Reshaping a minibinder against a DUF2334 domain-containing protein

A tryptophan, with its broad aromatic ring, sits on a helix of a DUF2334 domain-containing protein from Verrucomicrobiota, in a site that mixes hydrophobic and charged side chains. This protein is the target of a three-helix minibinder of 67 residues. All structures and binding outcomes here are computed, and experiments might show something different.

Target sequence: MKEKEKERPALIVSLHDVHPASLPLVARQREQLREWGVNEASLLVVPAYHYGSLFCEDAEFCRWIDLQRKEGDEAVLHGYFHARKEPAGGLRDWFWTEIYTCREAEFFDLSDDVAEERLRSARRLFAAQGWPAEGFVAPGWLMADRLPQLLAREGFRYTTRIDGILALRPVERWIAGRTYCWSSRAAWRRTTSLAWNRLLSHTTVDGVVRVSLHPSDFVYPRIRAQIERVVKQRLDRGSRPFTYLRYVSS

Starting binder: SDEEDEEDFEEIRQLLLEGFKAAFGISDDDEEVPELKRKVDLVVEAYKKHGSLQGVLAELDAADRAQ

Predicted complex (target, then binder):
């Protein structure tokens, strides 16, 4: 059997939980990433983070997103509310919940009708700003099995899972990729995510490496240092930065 | 080297274990510590075996079915 075909080398940096209240932290992260050479990144915007105000009501936020888009960044839909969910009890759920998702899986349990309404509403909000809504990244990277088909019908070009990118249009295609992400909300989460990412670093990936940031990640020096190392090592190996959209479209 | 890798894996195990003990309020002499060590060992060994997140998840699914 032939080996699985390898993806083009790439570094995809995404900034998660982007909304008006996180802007000060996110903006500092984006500035630092540009200084490191990450000239394009995907900004994952939550329409009404934790049932708060809609992003479109904040003109400073919308202007900031517009500026980043002019510089090559992408605005991406990141759920609607980014609401929390309690975990089930198995080993897989324990690992997923405690290491990767922080118990946030808004689009995992929604009925098709509710999911469709939220997706359409969110796309209308992006359209009103002049932002193409080409991609969707589910909170926690957890979504119902049927959601990819719904996303394709609604016109999304791609979505992501924890271990890769699912291109949806014009033809469905799986793109495997390693994801580094950090959990900075509690001291134990910072410790475990740092340790887990050290474990990941014992193997190399020739194709796609994804670096997924949350607003508070740069506040913690050890996390910032690990992010810097992962990013700079990929750039030094000749990987180019991409947005999700540019990667799946090229 | 294999020796450096094994030393690093042991440090990783300890960091994960201490993080989860803190998360769940488990003291060092708690009777739950052996089970937590087992979970951490399972995850690290699965990664050593498979080299991928998908492989780890498959191993955990298999362990869940075996119970």
């Amino acid at each position: 059997m032939k080996e699985k075909e390898k993806e083009r080398p790439a570094l995809i940096v995404s900034l998660h939980d982007v909304h008006p209240a996180s802007l000060p932290l996110v903006a500092r992260q984006r500035e630092q990433l540009r200084e490191w050479g990450v000239n394009e990144a995907s900004l994952l915007v939550v329409p009404a983070y934790h049932y708060g105000s809609l992003f479109c009501e904040d003109a400073e936020f919308c202007r900031w997103i517009d500026l980043q888009r002019k510089e090559g960044d992408e605005a991406v839909l990141h759920g609607y509310f980014h609401a929390r969910k309690e975990p089930a009890g198995g080993l897989r759920d324990w690992f997923w919940t405690e290491i990767y998702t922080c118990r946030e899986a808004e689009f995992f349990d929604l009925s098709d009708d509710v999911a469709e309404e939220r997706l359409r509403s969110a796309r209308r909000l992006f359209a009103a700003q002049g932002w193409p809504a080409e991609g969707f990244v589910a909170p926690g990277w957890l979504m119902a099995d049927r959601l990819p088909q719904l996303l394709a019908r609604e016109g999304f070009r791609y979505t992501t899972r924890i271990d890769g990118i699912l291109a949806l249009r014009p033809v469905e295609r799986w793109i495997a990729g390693r994801t580094y992400c950090w959990s900075s909300r509690a001291a134990w989460r910072r410790t475990t995510s740092l340790a887990w990412n050290r474990l990941l670093s014992h193997t190399t990936v020739d194709g796609v490496v994804r670096v997924s940031l949350h607003p508070s990640d740069f506040v913690y020096p050890r996390i910032r240092a690990q992010i810097e190392r992962v990013v700079k090592q990929r750039l030094d190996r000749g990987s180019r930065p991409f947005t999700y959209l540019r990667y799946v479209s090229s | 080297s294999d020796e450096e890798d094994e030393e690093d894996f042991e440090e990783i195990r300890q960091l994960l274990l201490e993080g989860f003990k803190a998360a769940f309020g488990i003291s060092d002499d708690d009777e739950e510590v052996p089970e937590l060590k087992r979970k951490v060992d399972l995850v690290v060994e699965a990664y050593k075996k498979h080299g991928s997140l998908q492989g780890v998840l498959a191993e955990l699914d298999a362990a869940d079915r075996a119970q």

Each variant is built on and compared with the reference, meaning the best design so far.

Problem: What is the expected binding outcome of G to V at binder position 19?

Solution: Probably diminished binding, so glycine stays. In the first helix, G19 only grazes the target's W188 and T192. The variant cannot be placed reliably on the target, so crowding by the branched valine is only a possible explanation.

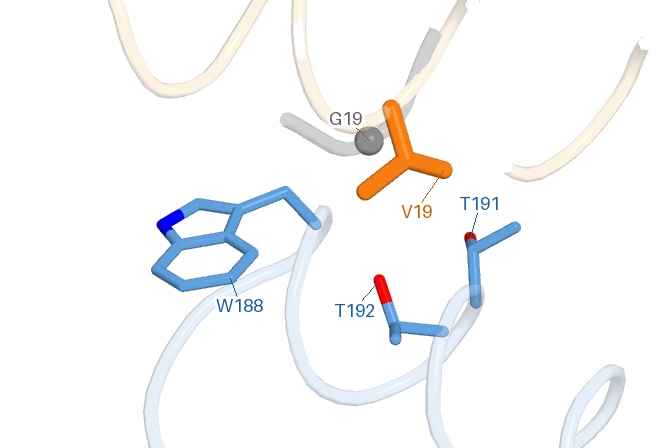
G to V at position 19, with the old side chain gray, the new one orange and target W188, T191 and T192 blue. Dashes in these pictures mark polar contacts in a single prediction; some don't hold up in repeat predictions, and the text doesn't count them.

Problem: Briefly, A to K at position 23 and predicted binding?

Solution: Improves it, and this variant becomes the reference. Alanine here in the first helix rests against the target's W188. Lysine keeps that contact and reaches target E98 to form a salt bridge, which apparently outweighs the nearby like charge of target R103.

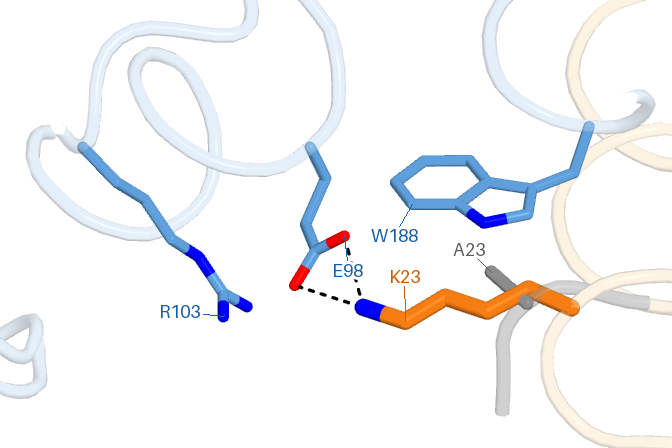
A to K at position 23, with target E98, R103 and W188.

Problem: Is predicted binding diminished by D to V at position 5, I to D at 12 and G to Y at 19 together?

Solution: Yes, greatly, and all are dropped. In the reference, D5 touches target H202, I12 lies against target A195, R198 and L199, and G19 skims the surface. No dependable pose emerges for the variant. A charge in a hydrophobic contact or a large ring at 19 could be responsible, but the effects cannot be separated.

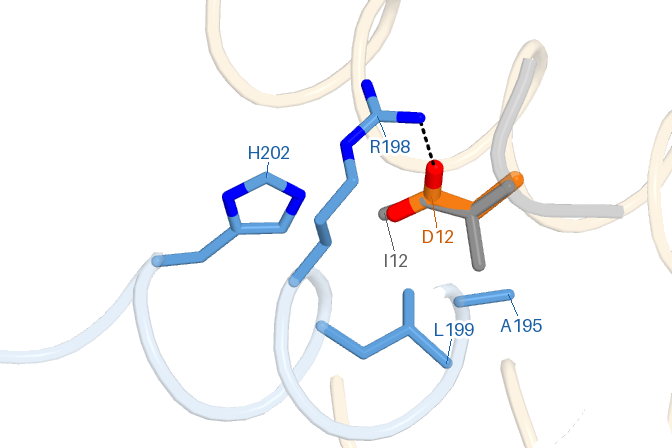
I to D at position 12, with target A195, R198, L199 and H202.

Problem: What is the expected binding outcome of G to L at position 19?

Solution: Probably much diminished binding, so the reference stands. Glycine lightly brushes target W188, T191 and T192, while the leucine variant has no trustworthy bound arrangement. As with valine, this suggests too little room, however well a hydrophobic group might otherwise suit tryptophan.

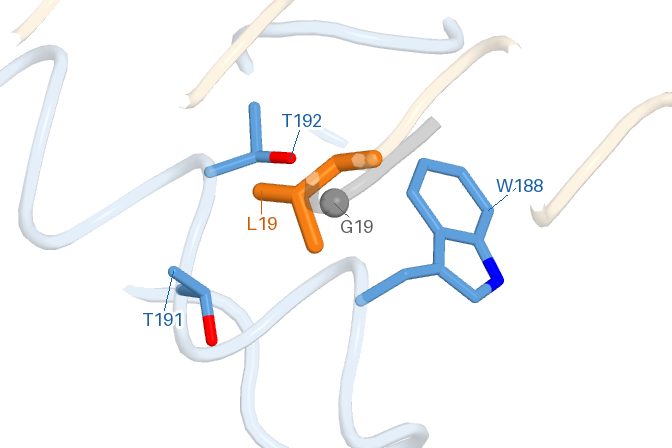
G to L at position 19, with target W188, T191 and T192.

Problem: Briefly, L to F at position 16 and predicted binding?

Solution: Improves it, and the swap is kept. Leucine in the first helix contacts target T192 and A195, and phenylalanine adds I99 and W196. Elsewhere, binder V43 gains contact with target W94, and binder L53 with target W196. The larger ring seems to fill hydrophobic space between target helices.

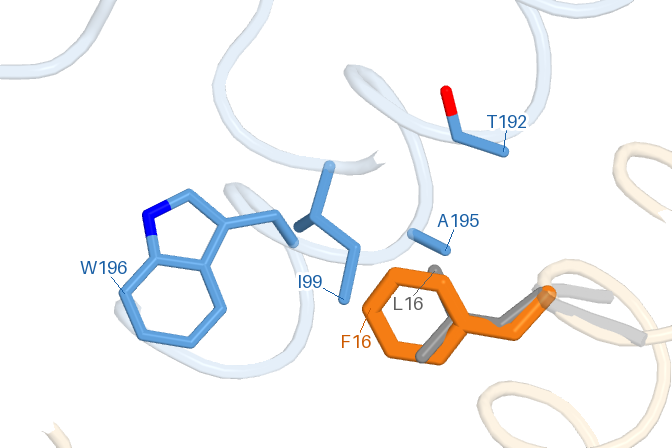
L to F at position 16, with target I99, T192, A195 and W196.

Problem: Is predicted binding diminished by G to A at position 19, D to E at 64 and R to A at 65 together?

Solution: No, it is enhanced, and all three carry forward. A19 settles against target W188 and T191, which glycine hardly reaches. In the third helix, E64 keeps a hydrogen bond to the backbone of target L91 but gives up the one to R92, along with packing against G90 and L91. Position 65 has no lasting contact either way, and binder K23, V43 and D61 lose some packing. A snug methyl group at 19 could explain the gain, but no variant isolates it.

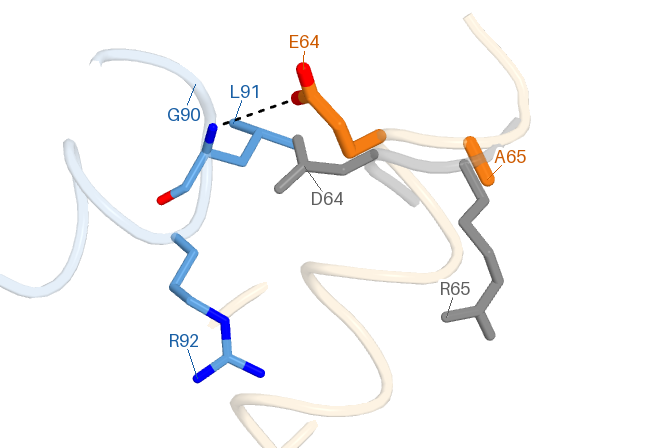
D to E at position 64 and R to A at 65, with target G90, L91 and R92.

Problem: What is the expected binding outcome of D to E at position 5, F to D at 16 and A to R at 19?

Solution: Probably far weaker binding, so none is kept. The reference sets D5 against target H202, F16 among target I99, T192, A195 and W196, and A19 against target W188 and T191. The variant's placement is uncertain. Burying aspartate and squeezing in arginine both look costlier than lengthening the acid at 5, though that is an inference.

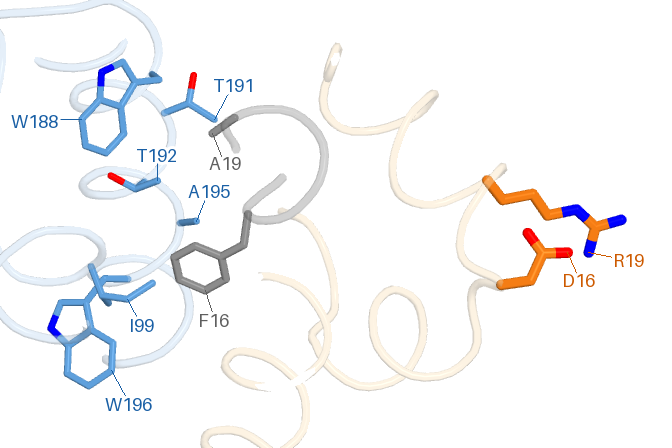
F to D at position 16 and A to R at 19, laid onto the reference pose, with target I99, W188, T191, T192, A195 and W196.

Problem: Briefly, D to W at position 61 and predicted binding?

Solution: No clear effect, so aspartate stays. In the third helix, a salt bridge to target R92 gives way to tryptophan packing against the same arginine. Binder L57 loses its contact with that residue, and binder E64 its hydrogen bond to the target backbone. Gains and losses may roughly cancel.

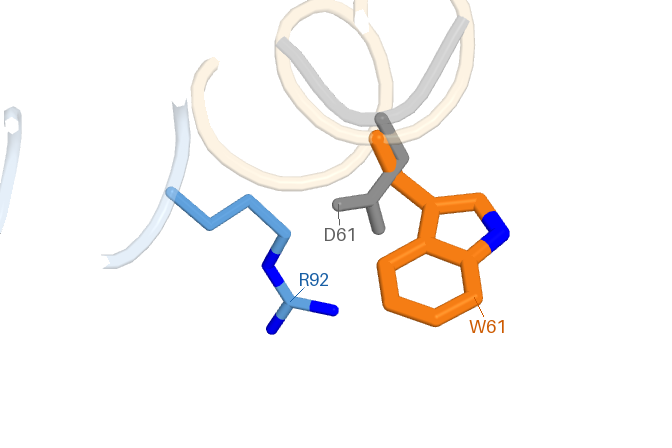
D to W at position 61, with target R92.

Problem: Is predicted binding diminished in the variant with F to L at position 20?

Solution: No, it is enhanced, giving a new reference. Both side chains reach from the first helix to target W94 and E98, but leucine trades I99 and T192 for W188. Binder K23 and F24 now lean on target E98, while binder V43 loses target W94 and W196. The smaller residue may let this end of the helix seat better.

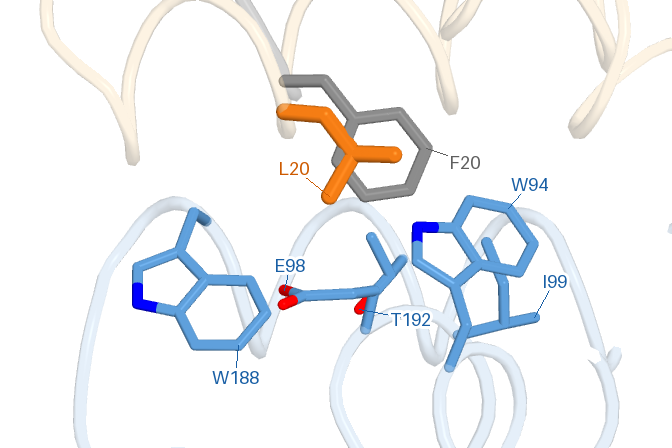
F to L at position 20, with target W94, E98, I99, W188 and T192.

Problem: What is the expected binding outcome of A to I at position 19?

Solution: Probably much diminished binding, and alanine remains. Isoleucine touches the same target residues, W188 and T191, but binder L20 loses W188 and binder K23 no longer packs against target E98. Binder V43 and V56 do gain contacts. The extra bulk plausibly props the first helix away from the target, in keeping with the valine and leucine results.

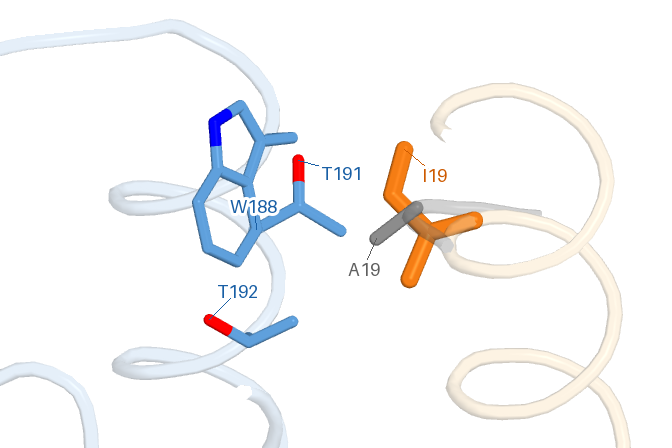
A to I at position 19, with target W188, T191 and T192.

Problem: Briefly, A to L at position 63 and predicted binding?

Solution: Essentially no effect, and the reference holds. Either side chain at this third-helix position only brushes target L91. Binder L42 picks up a contact with that leucine, apparently to little benefit.

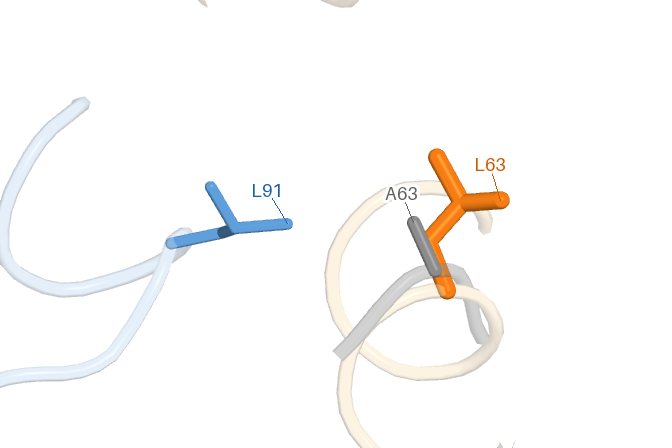
A to L at position 63, with target L91.

Problem: Is predicted binding diminished in the variant with K to F at position 39?

Solution: Yes, sharply, so lysine is retained. Both residues lie against target L91 and W94 from the second helix, so the local contacts do not explain the drop. Binder L20 loses target E98 and W188, and binder F24 loses E98, while binder K23, V44 and L53 gain contacts. The rigid ring may shift packing that flexible lysine accommodates.

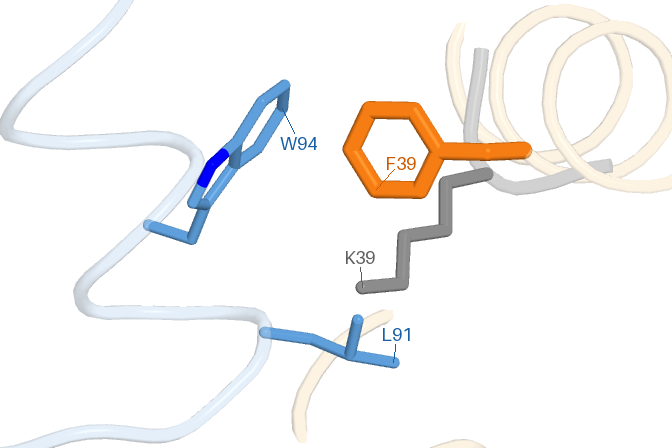
K to F at position 39, with target L91 and W94.

Problem: What is the expected binding outcome of D to T at position 8, A to N at 19 and K to W at 39?

Solution: Probably far weaker binding, and the swaps are discarded. In the reference, D8 forms a salt bridge with target R198 and a hydrogen bond with H202. The variant removes that charge, enlarges the residue facing target W188 and puts a ring beside target L91 and W94. Any of these could hurt, and there is no reliable modelled complex to inspect.

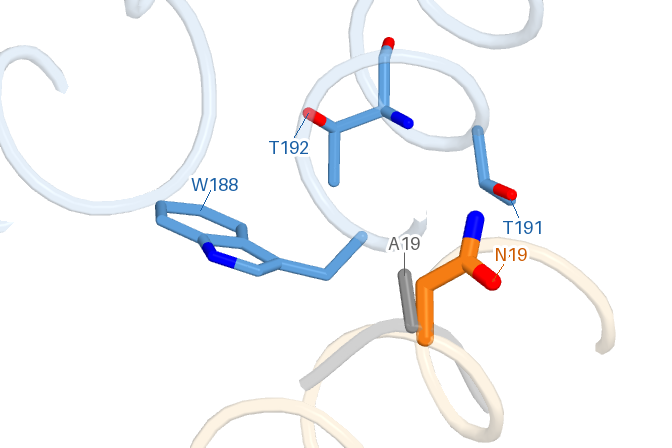
A to N at position 19, laid onto the reference pose, with target W188, T191 and T192.

Problem: Briefly, Q to F at position 54 and predicted binding?

Solution: Little effect, so glutamine stays. From the third helix, Q54 hydrogen-bonds to target D163. Phenylalanine cannot, but it rests against both I162 and D163. Binder Y47 also loses its hydrogen bonds to target R178 and the L200 backbone, so added packing may just offset lost polar contacts.

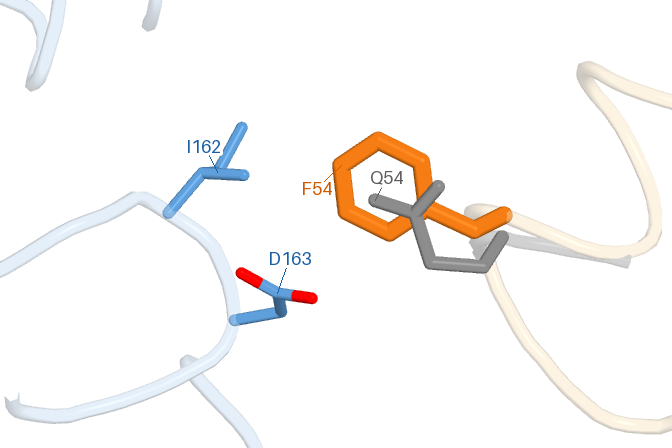
Q to F at position 54, with target I162 and D163.

Problem: Is predicted binding diminished in the variant with F to Q at position 9?

Solution: Yes, and phenylalanine is kept. Its ring, in the first helix, covers target L199 and H202. Glutamine still touches H202 and adds a hydrogen bond to it, but lets go of L199. Although binder V44 now reaches that leucine, the ring's hydrophobic contact appears to be worth more.

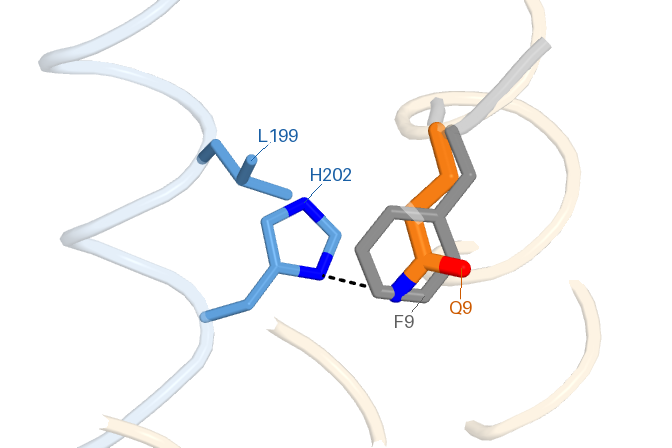
F to Q at position 9, with target L199 and H202.

The best design overall carries L to F at position 16, G to A at 19, F to L at 20, A to K at 23, D to E at 64 and R to A at 65. Its predicted binding is far better than the starting binder's, and its interface is modelled with confidence.

Final binder: SDEEDEEDFEEIRQLFLEALKAKFGISDDDEEVPELKRKVDLVVEAYKKHGSLQGVLAELDAAEAAQ

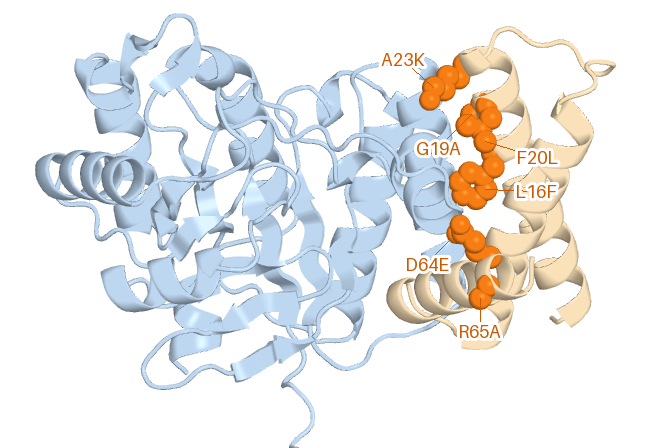
The final complex, with the target pale blue, the binder pale orange and side chains that differ from the start as orange spheres.

What does this target want from a binder? The predictions favor a closely fitted hydrophobic face on the first helix: phenylalanine at 9 against target L199 and H202, phenylalanine at 16 reaching target I99 and W196, a tiny residue such as alanine at 19, and leucine rather than phenylalanine at 20. They also favor lysine at 23, opposite target E98, and lysine over an aromatic ring at 39.

Other features are supported by modelled contacts but not tested singly. Binder I12 extends the hydrophobic face, binder D8 and E11 pair with target R198, binder Y47 supplies hydrogen bonds, and binder V43, L53, L57 and L60 surround target F95. Larger hydrophobic residues at 54, 61 and 63 bring no clear predicted gain. The predictions argue against anything larger than alanine at 19, glutamine at 9, a ring at 39 and, judging only from combined swaps, aspartate at 12 or 16.